Biochemist: The target is a PqqD family protein from Ignavibacteriota: MSTFFIPENLAVSDSGFLFLPNTGETFSLNEMGRVIFRMLQQKRSEEEIIAEICSEYQVDRSIVSRDVDDFVSQLKNYSLIKVA

The starting antibody Fv, numbered sequentially along each chain, is: VH: QVHLVQSGAEVKKPGASVKVSCKASGYTLTFYLMHWVRQAPGQRLEWMGWIFLNEGTPRYSQKFQDRVTITRDTSASTAYMELSSLRSEDTAVYYCALVDFESPFPTLAIWGQGTMVTVSS VL: DIVMTQSPDSLAVSLGERATINCKSSQNLIDRFNKINLLAWYQQKPGQPPKLLFYWASTRASGVPDRFSGSGSGTDFTLTISSLQAEDVAVYYCHQDLRSPVTFGGGTKVEIK

Structural biologist: All the structures and binding outcomes here are computed, not measured.

Biochemist: Can you tell me whether heavy-chain L33K/S103G improves or worsens binding?

Structural biologist: Leu33 rests against target Phe19, and Ser103 grazes target Ser15 and Phe17. The pair is predicted to worsen binding. No reliable pose emerges, but lysine's charge may suit that aromatic surface poorly.

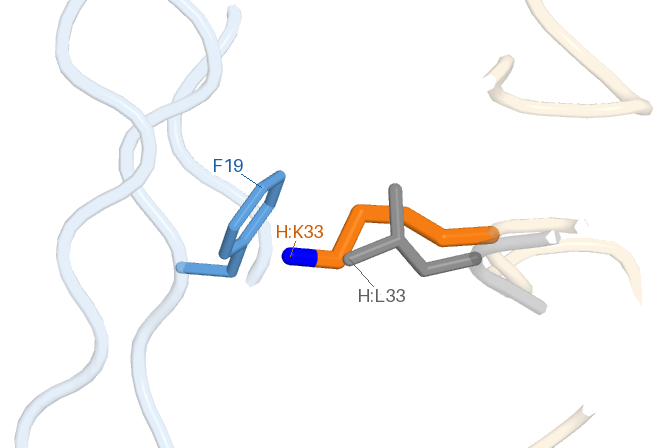
Heavy-chain L33K overlaid on the earlier pose near target Phe19, with the old side chain gray, the new one orange and target residues blue. Each close-up shows one of several predicted models, with close polar atoms joined by dashes; the text follows the consensus of the predictions, so the two can differ.

Biochemist: Is this binder improved by heavy-chain P104T with light-chain F33D?

Structural biologist: Pro104 brushes target Phe17. Phe33 nestles among target Phe27, Leu29, Phe71, Gln74, Leu75, Tyr78 and Leu80. It appears not; predicted binding worsens. The placement is uncertain, though burying aspartate in that largely hydrophobic pocket would probably be costly.

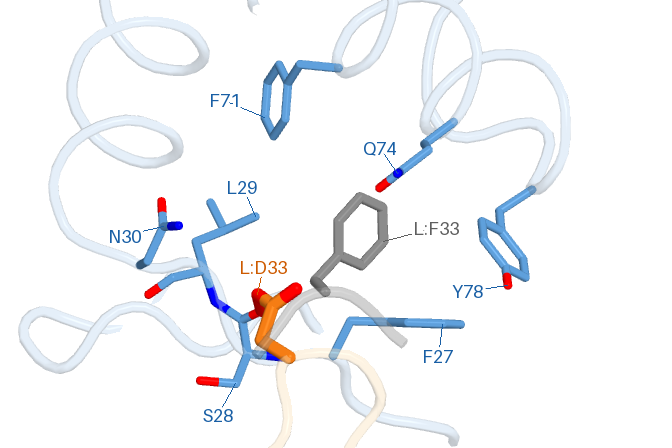
Light-chain F33D with target Phe27, Phe71, Gln74 and Tyr78.

Biochemist: Does heavy-chain F31V/F101V outperform the current lead?

Structural biologist: Phe31 lies against target Val12 and Ser13. Phe101 contacts target Phe19, and its backbone hydrogen-bonds to target Ser13. No, it underperforms in the prediction, with no dependable pose. Valines may be too short to cover this strand surface.

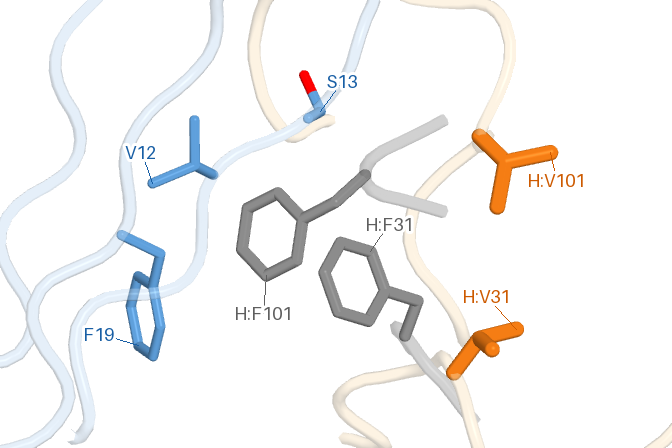
Heavy-chain F31V/F101V overlaid on the earlier pose near target Val12, Ser13 and Phe19.

Biochemist: Would heavy-chain R59S/F101S be preferred for engaging the target?

Structural biologist: Arg59 hydrogen-bonds to the backbone of target Asn22 and Thr23, and Phe101 meets target Phe19. No, the current lead is expected to bind better. The pose is unresolved, but serine presumably supplies neither arginine's reach nor phenylalanine's hydrophobic surface.

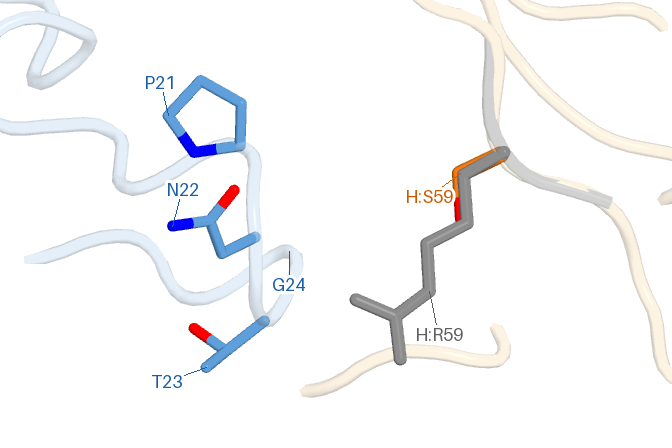
Heavy-chain R59S overlaid on the earlier pose beside target Pro21 through Gly24.

Biochemist: Does heavy-chain L33P with light-chain N34D improve or worsen binding?

Structural biologist: Leu33 touches target Phe19, and Asn34 touches target Asn30. Together they worsen predicted binding. Without a trustworthy pose, I can only suggest that proline distorts the loop or that aspartate's charge is unwelcome.

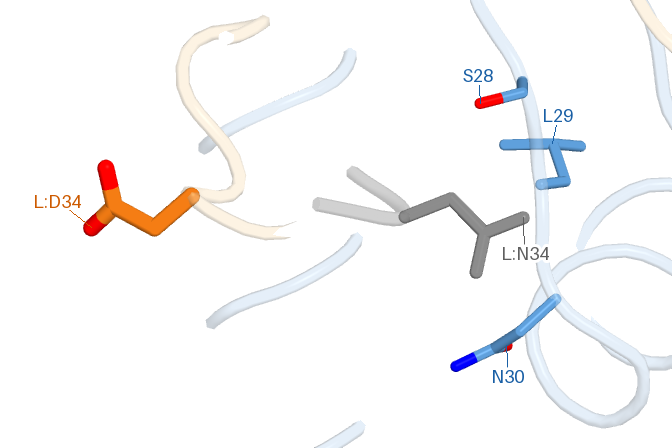
Light-chain N34D overlaid on the earlier pose beside target Ser28, Leu29 and Asn30.

Biochemist: Is the binder improved by heavy-chain E55Y with light-chain S100L?

Structural biologist: Glu55 contacts target Asn9, while Ser100 sits against target Gly24. Apparently not; computed binding worsens and the arrangement is unclear. Glycine lets a partner approach its backbone closely, so leucine may be too bulky there.

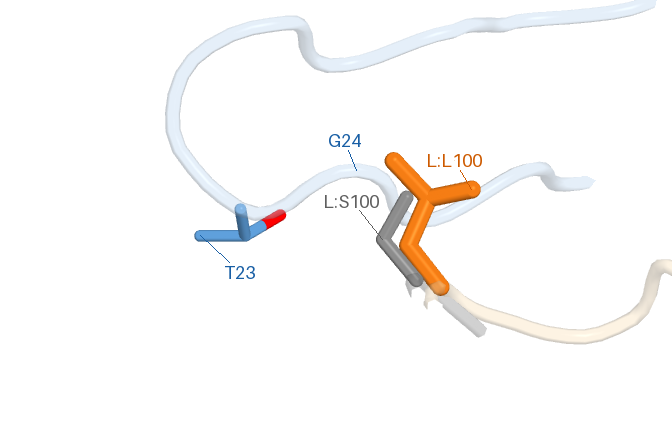
Light-chain S100L beside target Thr23 and Gly24.

Biochemist: Does heavy-chain F31W/F52D/F101L outperform the current lead?

Structural biologist: These phenylalanines cover target Val12 and Ser13, Ala11, and Phe19, respectively. No, it is predicted to underperform, and it finds no convincing pose. Tryptophan might crowd the strand, aspartate puts charge beside a methyl group, and leucine lacks a flat ring. Any could be responsible.

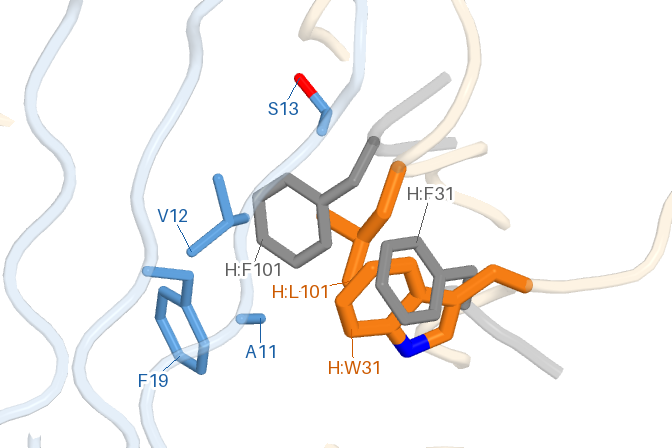
Heavy-chain F31W/F101L overlaid on the earlier pose near target Ala11, Val12, Ser13 and Phe19.

Biochemist: Would heavy-chain W50L with light-chain F33I be preferred?

Structural biologist: Trp50 spans target Phe19 and Pro21, and Phe33 fills the pocket between target Phe27 and the helix bearing Tyr78. No, the prediction favors the current lead. The new contacts are uncertain, but leucine may be unable to replace tryptophan's broad face.

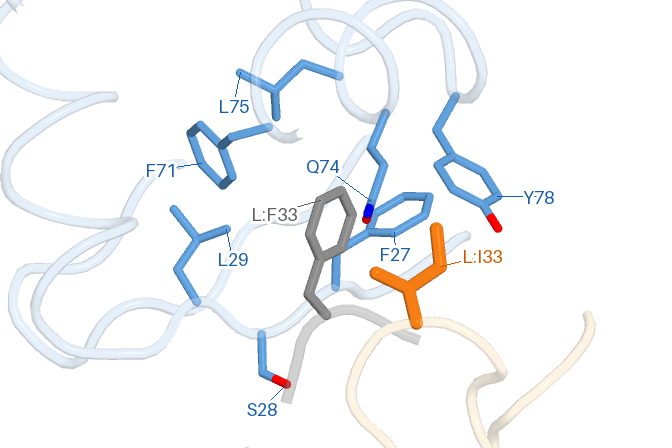
Light-chain F33I overlaid on the earlier pose among target Phe27, Leu29, Leu75 and Tyr78.

Biochemist: Can you tell me whether heavy-chain S103E with light-chain S100F helps or hurts?

Structural biologist: Ser103 skims target Ser15 and Phe17, and Ser100 adjoins target Gly24. It hurts, by prediction, leaving the pose in doubt. Crowding at Gly24 is again plausible, as is repulsion between the glutamate and target Asp14.

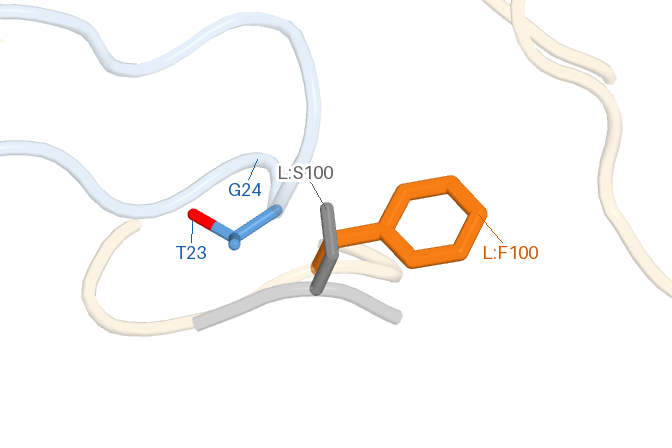
Light-chain S100F next to target Thr23 and Gly24.

Biochemist: Is the binder improved by heavy-chain E102D/P106G?

Structural biologist: Glu102 touches target Ser13 and hydrogen-bonds with target Ser15 and the Asp14 backbone, close to Asp14's own negative charge. Pro106 leans on target Phe17. It appears not; modelled binding worsens, without a settled pose. Glycine could both loosen the loop and uncover Phe17.

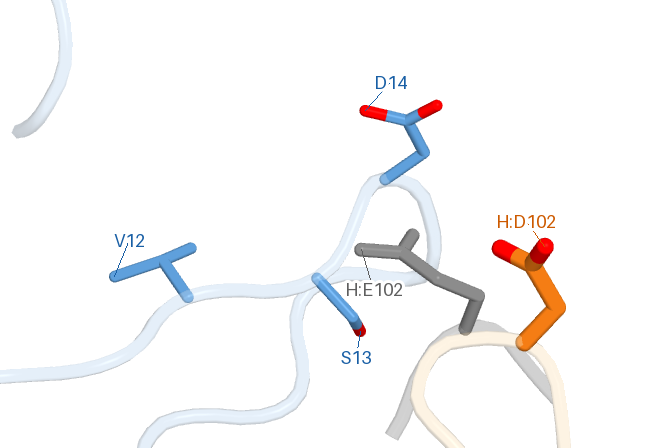
Heavy-chain E102D near target Val12, Ser13 and Asp14.

Biochemist: Does heavy-chain L33R with light-chain D31E outperform the current lead?

Structural biologist: Leu33 meets target Phe19, and Asp31 hydrogen-bonds to target Ser28. No, it is expected to underperform. I have no firm pose, but charge beside Phe19 is again suspect, and the longer glutamate might overshoot Ser28.

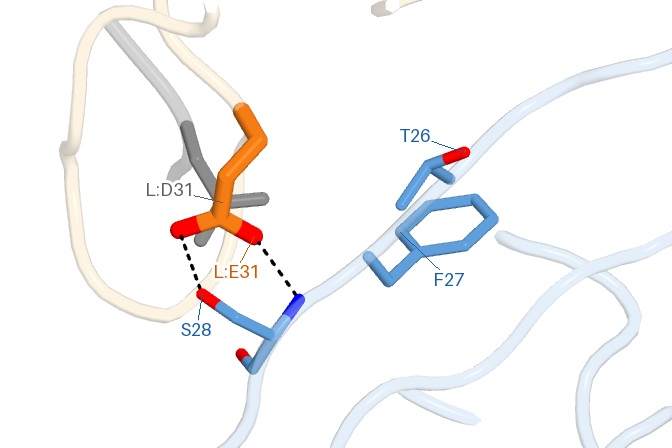
Light-chain D31E alongside target Thr26, Phe27 and Ser28.

Biochemist: Would heavy-chain F52Y/P106N with light-chain S100N be preferred?

Structural biologist: Phe52 contacts target Ala11, Pro106 target Phe17, and Ser100 target Gly24. No, the current lead binds better in the prediction. The variant cannot be placed reliably; perhaps polar groups fit poorly at the hydrophobic contacts, or asparagine crowds Gly24.

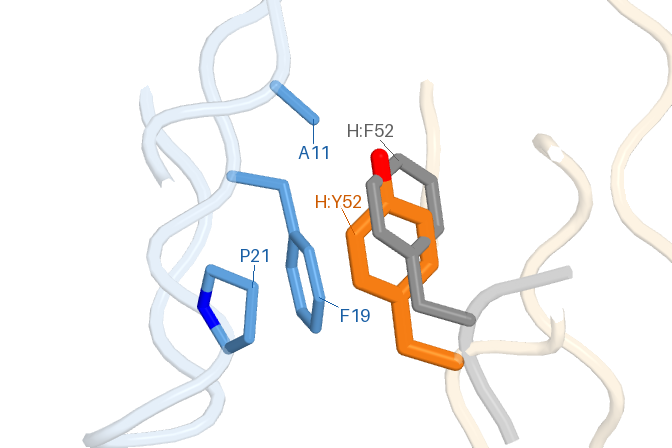
Heavy-chain F52Y near target Ala11, Phe19 and Pro21.

Biochemist: Does heavy-chain F31L with light-chain R99I improve or worsen binding?

Structural biologist: Phe31 lies on target Val12 and Ser13, and Arg99 forms a salt bridge with target Glu25. The pair improves predicted binding and becomes the current lead. Leu31 contacts target Ala11 and Ser13, while Ile99 rests against Glu25 without the salt bridge.

Light-chain Leu98 gains a backbone-to-backbone hydrogen bond with target Thr26. Light-chain Asp31 trades its hydrogen bond to target Ser28 for packing against Phe27 and Ser28, and heavy-chain Arg59 stops packing against target Thr23. A closer fit along the strand may outweigh the lost charge pair, though neither mutation can be credited alone.

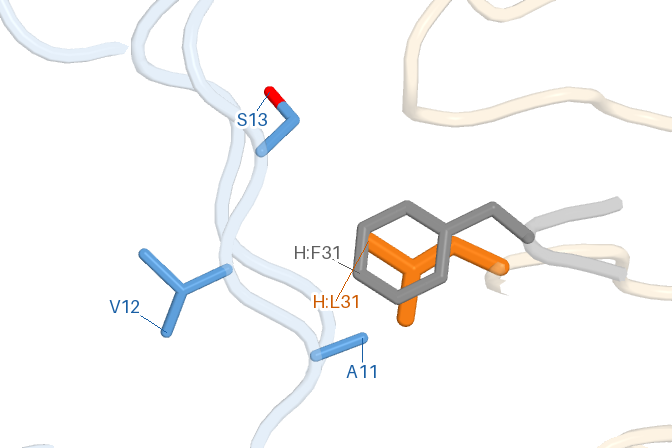
Heavy-chain F31L beside target Ala11, Val12 and Ser13.

Biochemist: Is this new lead improved by heavy-chain E102Q with light-chain F33I?

Structural biologist: Glu102 sits by target Ser13 and Asp14, and Phe33 occupies the hydrophobic pocket. It appears not; predicted binding is about the same, so the lead stays. Gln102 only grazes target Asp14 and Ser15. Ile33 keeps target Phe27, Gln74, Tyr78 and Leu80 but loses Leu29, Phe71 and Leu75.

Light-chain Asp31 regains its bond to target Ser28, and light-chain Leu38 reaches target Thr26. These gains and reduced repulsion may offset the emptier pocket. The earlier setback with F33I might therefore reflect W50L or the different background.

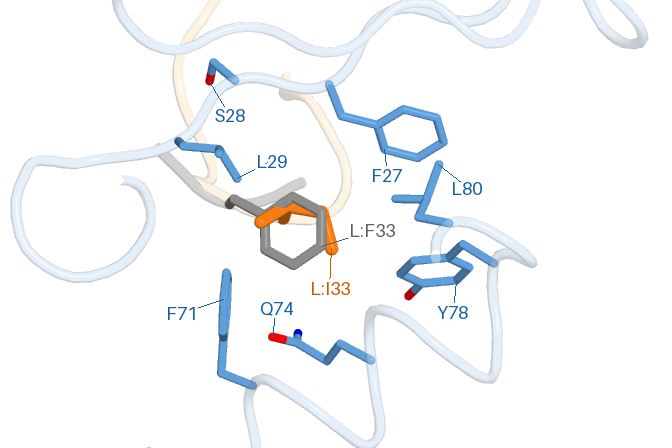
Light-chain F33I among target Phe27, Gln74, Tyr78 and Leu80.

Biochemist: Does heavy-chain F101L/E102R with light-chain S100Q outperform the current lead?

Structural biologist: Phe101 contacts target Phe19 and Ser13, Glu102 neighbors target Asp14, and Ser100 shares a backbone hydrogen bond with target Gly24. No, it is predicted to underperform by a wide margin, with no credible pose. Arginine might complement Asp14, but losing the ring and enlarging the serine probably cost more.

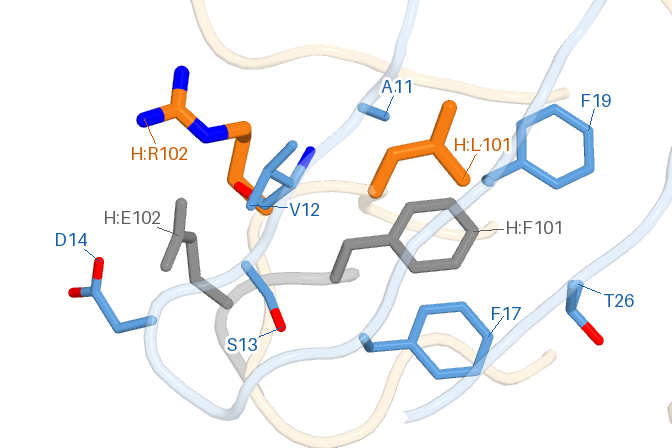
Heavy-chain F101L/E102R near target Ser13, Asp14, Phe17 and Phe19.

Biochemist: Would heavy-chain T57E with light-chain F33L be preferred?

Structural biologist: Thr57 has no consistent target contact, and Phe33 sits in the pocket. Yes, the variant is expected to bind better and becomes the current lead. Glu57 also makes no lasting contact. Leu33 retains target Phe27, Phe71, Gln74, Leu75 and Tyr78, giving up Leu29 and Leu80. Leucine's shape may reach the helix better than isoleucine's.

In the heavy chain, Arg59 gains contact with target Asn22, Val99 with target Phe17, and Phe101 with target Ala11. Glu102 leaves target Ser13 and Asp14, losing a hydrogen bond but possibly easing repulsion. Either mutation could drive these shifts.

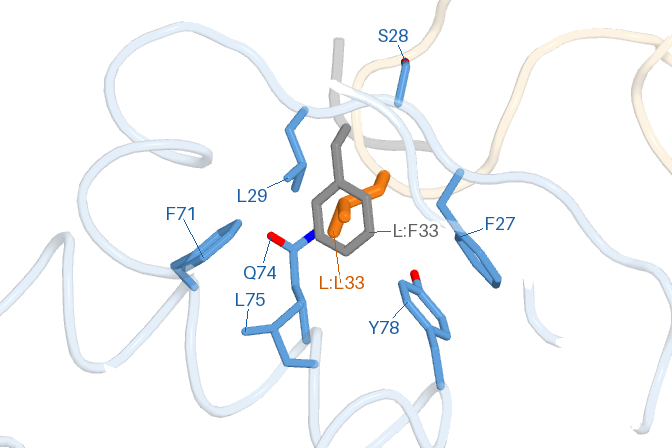
Light-chain F33L among target Phe27, Phe71, Gln74, Leu75 and Tyr78.

Biochemist: Can you tell me whether heavy-chain E55Q/E102D with light-chain I30A improves or worsens binding?

Structural biologist: In this lead, neither Glu55 nor Ile30 holds a steady contact, while Glu102's backbone hydrogen-bonds to target Ser15. The set greatly improves predicted binding and becomes the current lead. Gln55 and Ala30 also lack steady contacts, and Asp102 loses that bond and sits near the like-charged target Asp14.

Light-chain Trp56 now meets target Phe17, as heavy-chain Val99 and Phe101 leave it, and heavy-chain Pro106 leaves target Thr26. These contacts don't explain so large a gain. E102D also appeared in a weaker variant alongside P106G, so its value may depend on context.

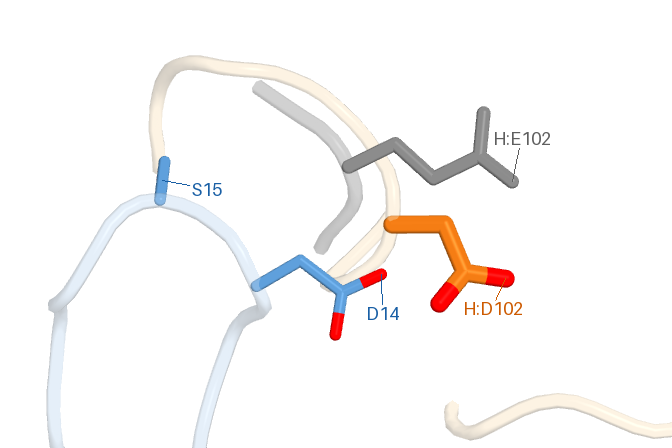
Heavy-chain E102D beside target Asp14 and Ser15.

Biochemist: Is the binder improved by heavy-chain F105Y with light-chain K35G?

Structural biologist: Phe105 brushes target Ser15, and Lys35 brushes target Ser28. It appears not; computed binding hardly changes, and the lead stays. Neither new residue keeps a steady contact, while light-chain Asn34 swaps its backbone-to-backbone bond with target Ser28 for another hydrogen bond to that residue. Both positions seem peripheral.

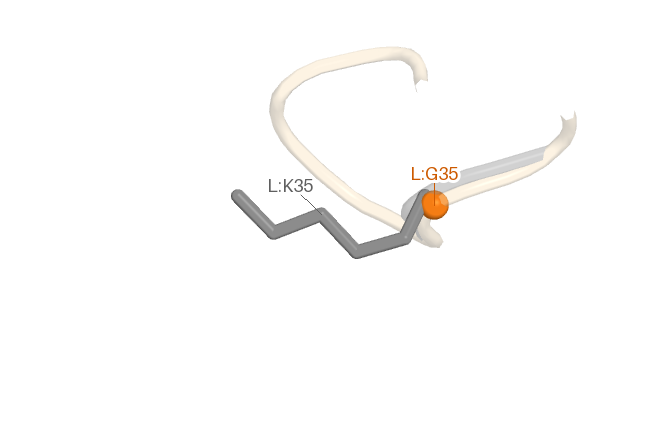
Light-chain K35G, with no target residue close enough to be drawn.

Biochemist: Which design is best overall?

Structural biologist: It carries heavy-chain F31L/E55Q/T57E/E102D and light-chain I30A/F33L/R99I. It is predicted to bind far better than the start, with a confidently modelled interface: VH: QVHLVQSGAEVKKPGASVKVSCKASGYTLTLYLMHWVRQAPGQRLEWMGWIFLNQGEPRYSQKFQDRVTITRDTSASTAYMELSSLRSEDTAVYYCALVDFDSPFPTLAIWGQGTMVTVSS VL: DIVMTQSPDSLAVSLGERATINCKSSQNLADRLNKINLLAWYQQKPGQPPKLLFYWASTRASGVPDRFSGSGSGTDFTLTISSLQAEDVAVYYCHQDLISPVTFGGGTKVEIK

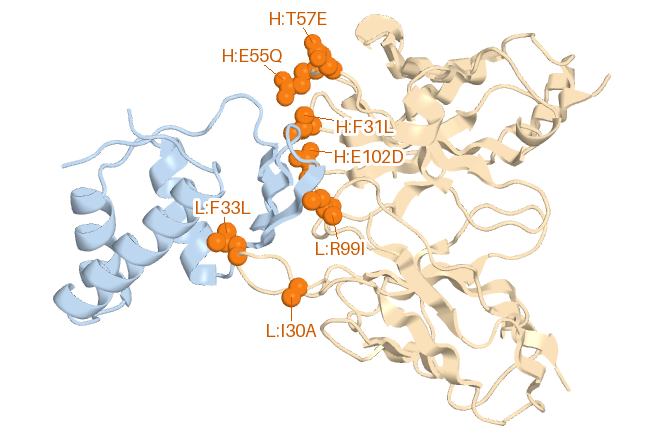
The final complex, with the target pale blue, the binder pale orange and side chains that differ from the start as orange spheres.

Biochemist: What does this target want from a binder?

Structural biologist: The predictions favor hydrophobic cover over target Ala11, Phe17, Phe19 and Pro21. That comes from aromatic heavy-chain Trp50, Phe52 and Phe101, nonpolar heavy-chain Leu31, Leu33 and Pro106, and light-chain Trp56. The pocket by target Phe27, Leu75 and Tyr78 suits a hydrophobic side chain at light-chain position 33, leucine in the best design.

They also favor hydrogen bonds along target Gly24 to Ser28, from light-chain Asp31 and the backbones of light-chain Asn34, Asp97, Leu98 and a small Ser100. Heavy-chain Arg59 supplies the reach to bond with the backbone of target Pro21 and Asn22. Light-chain position 99 can be hydrophobic, and in the best design light-chain Arg32 pairs with target Glu25.

Since every trial combines mutations, the warnings are inferences. The predictions argue against charge at position 33 of either chain, proline at heavy-chain 33, replacing heavy-chain Phe101 or Pro106, and enlarging light-chain Ser100.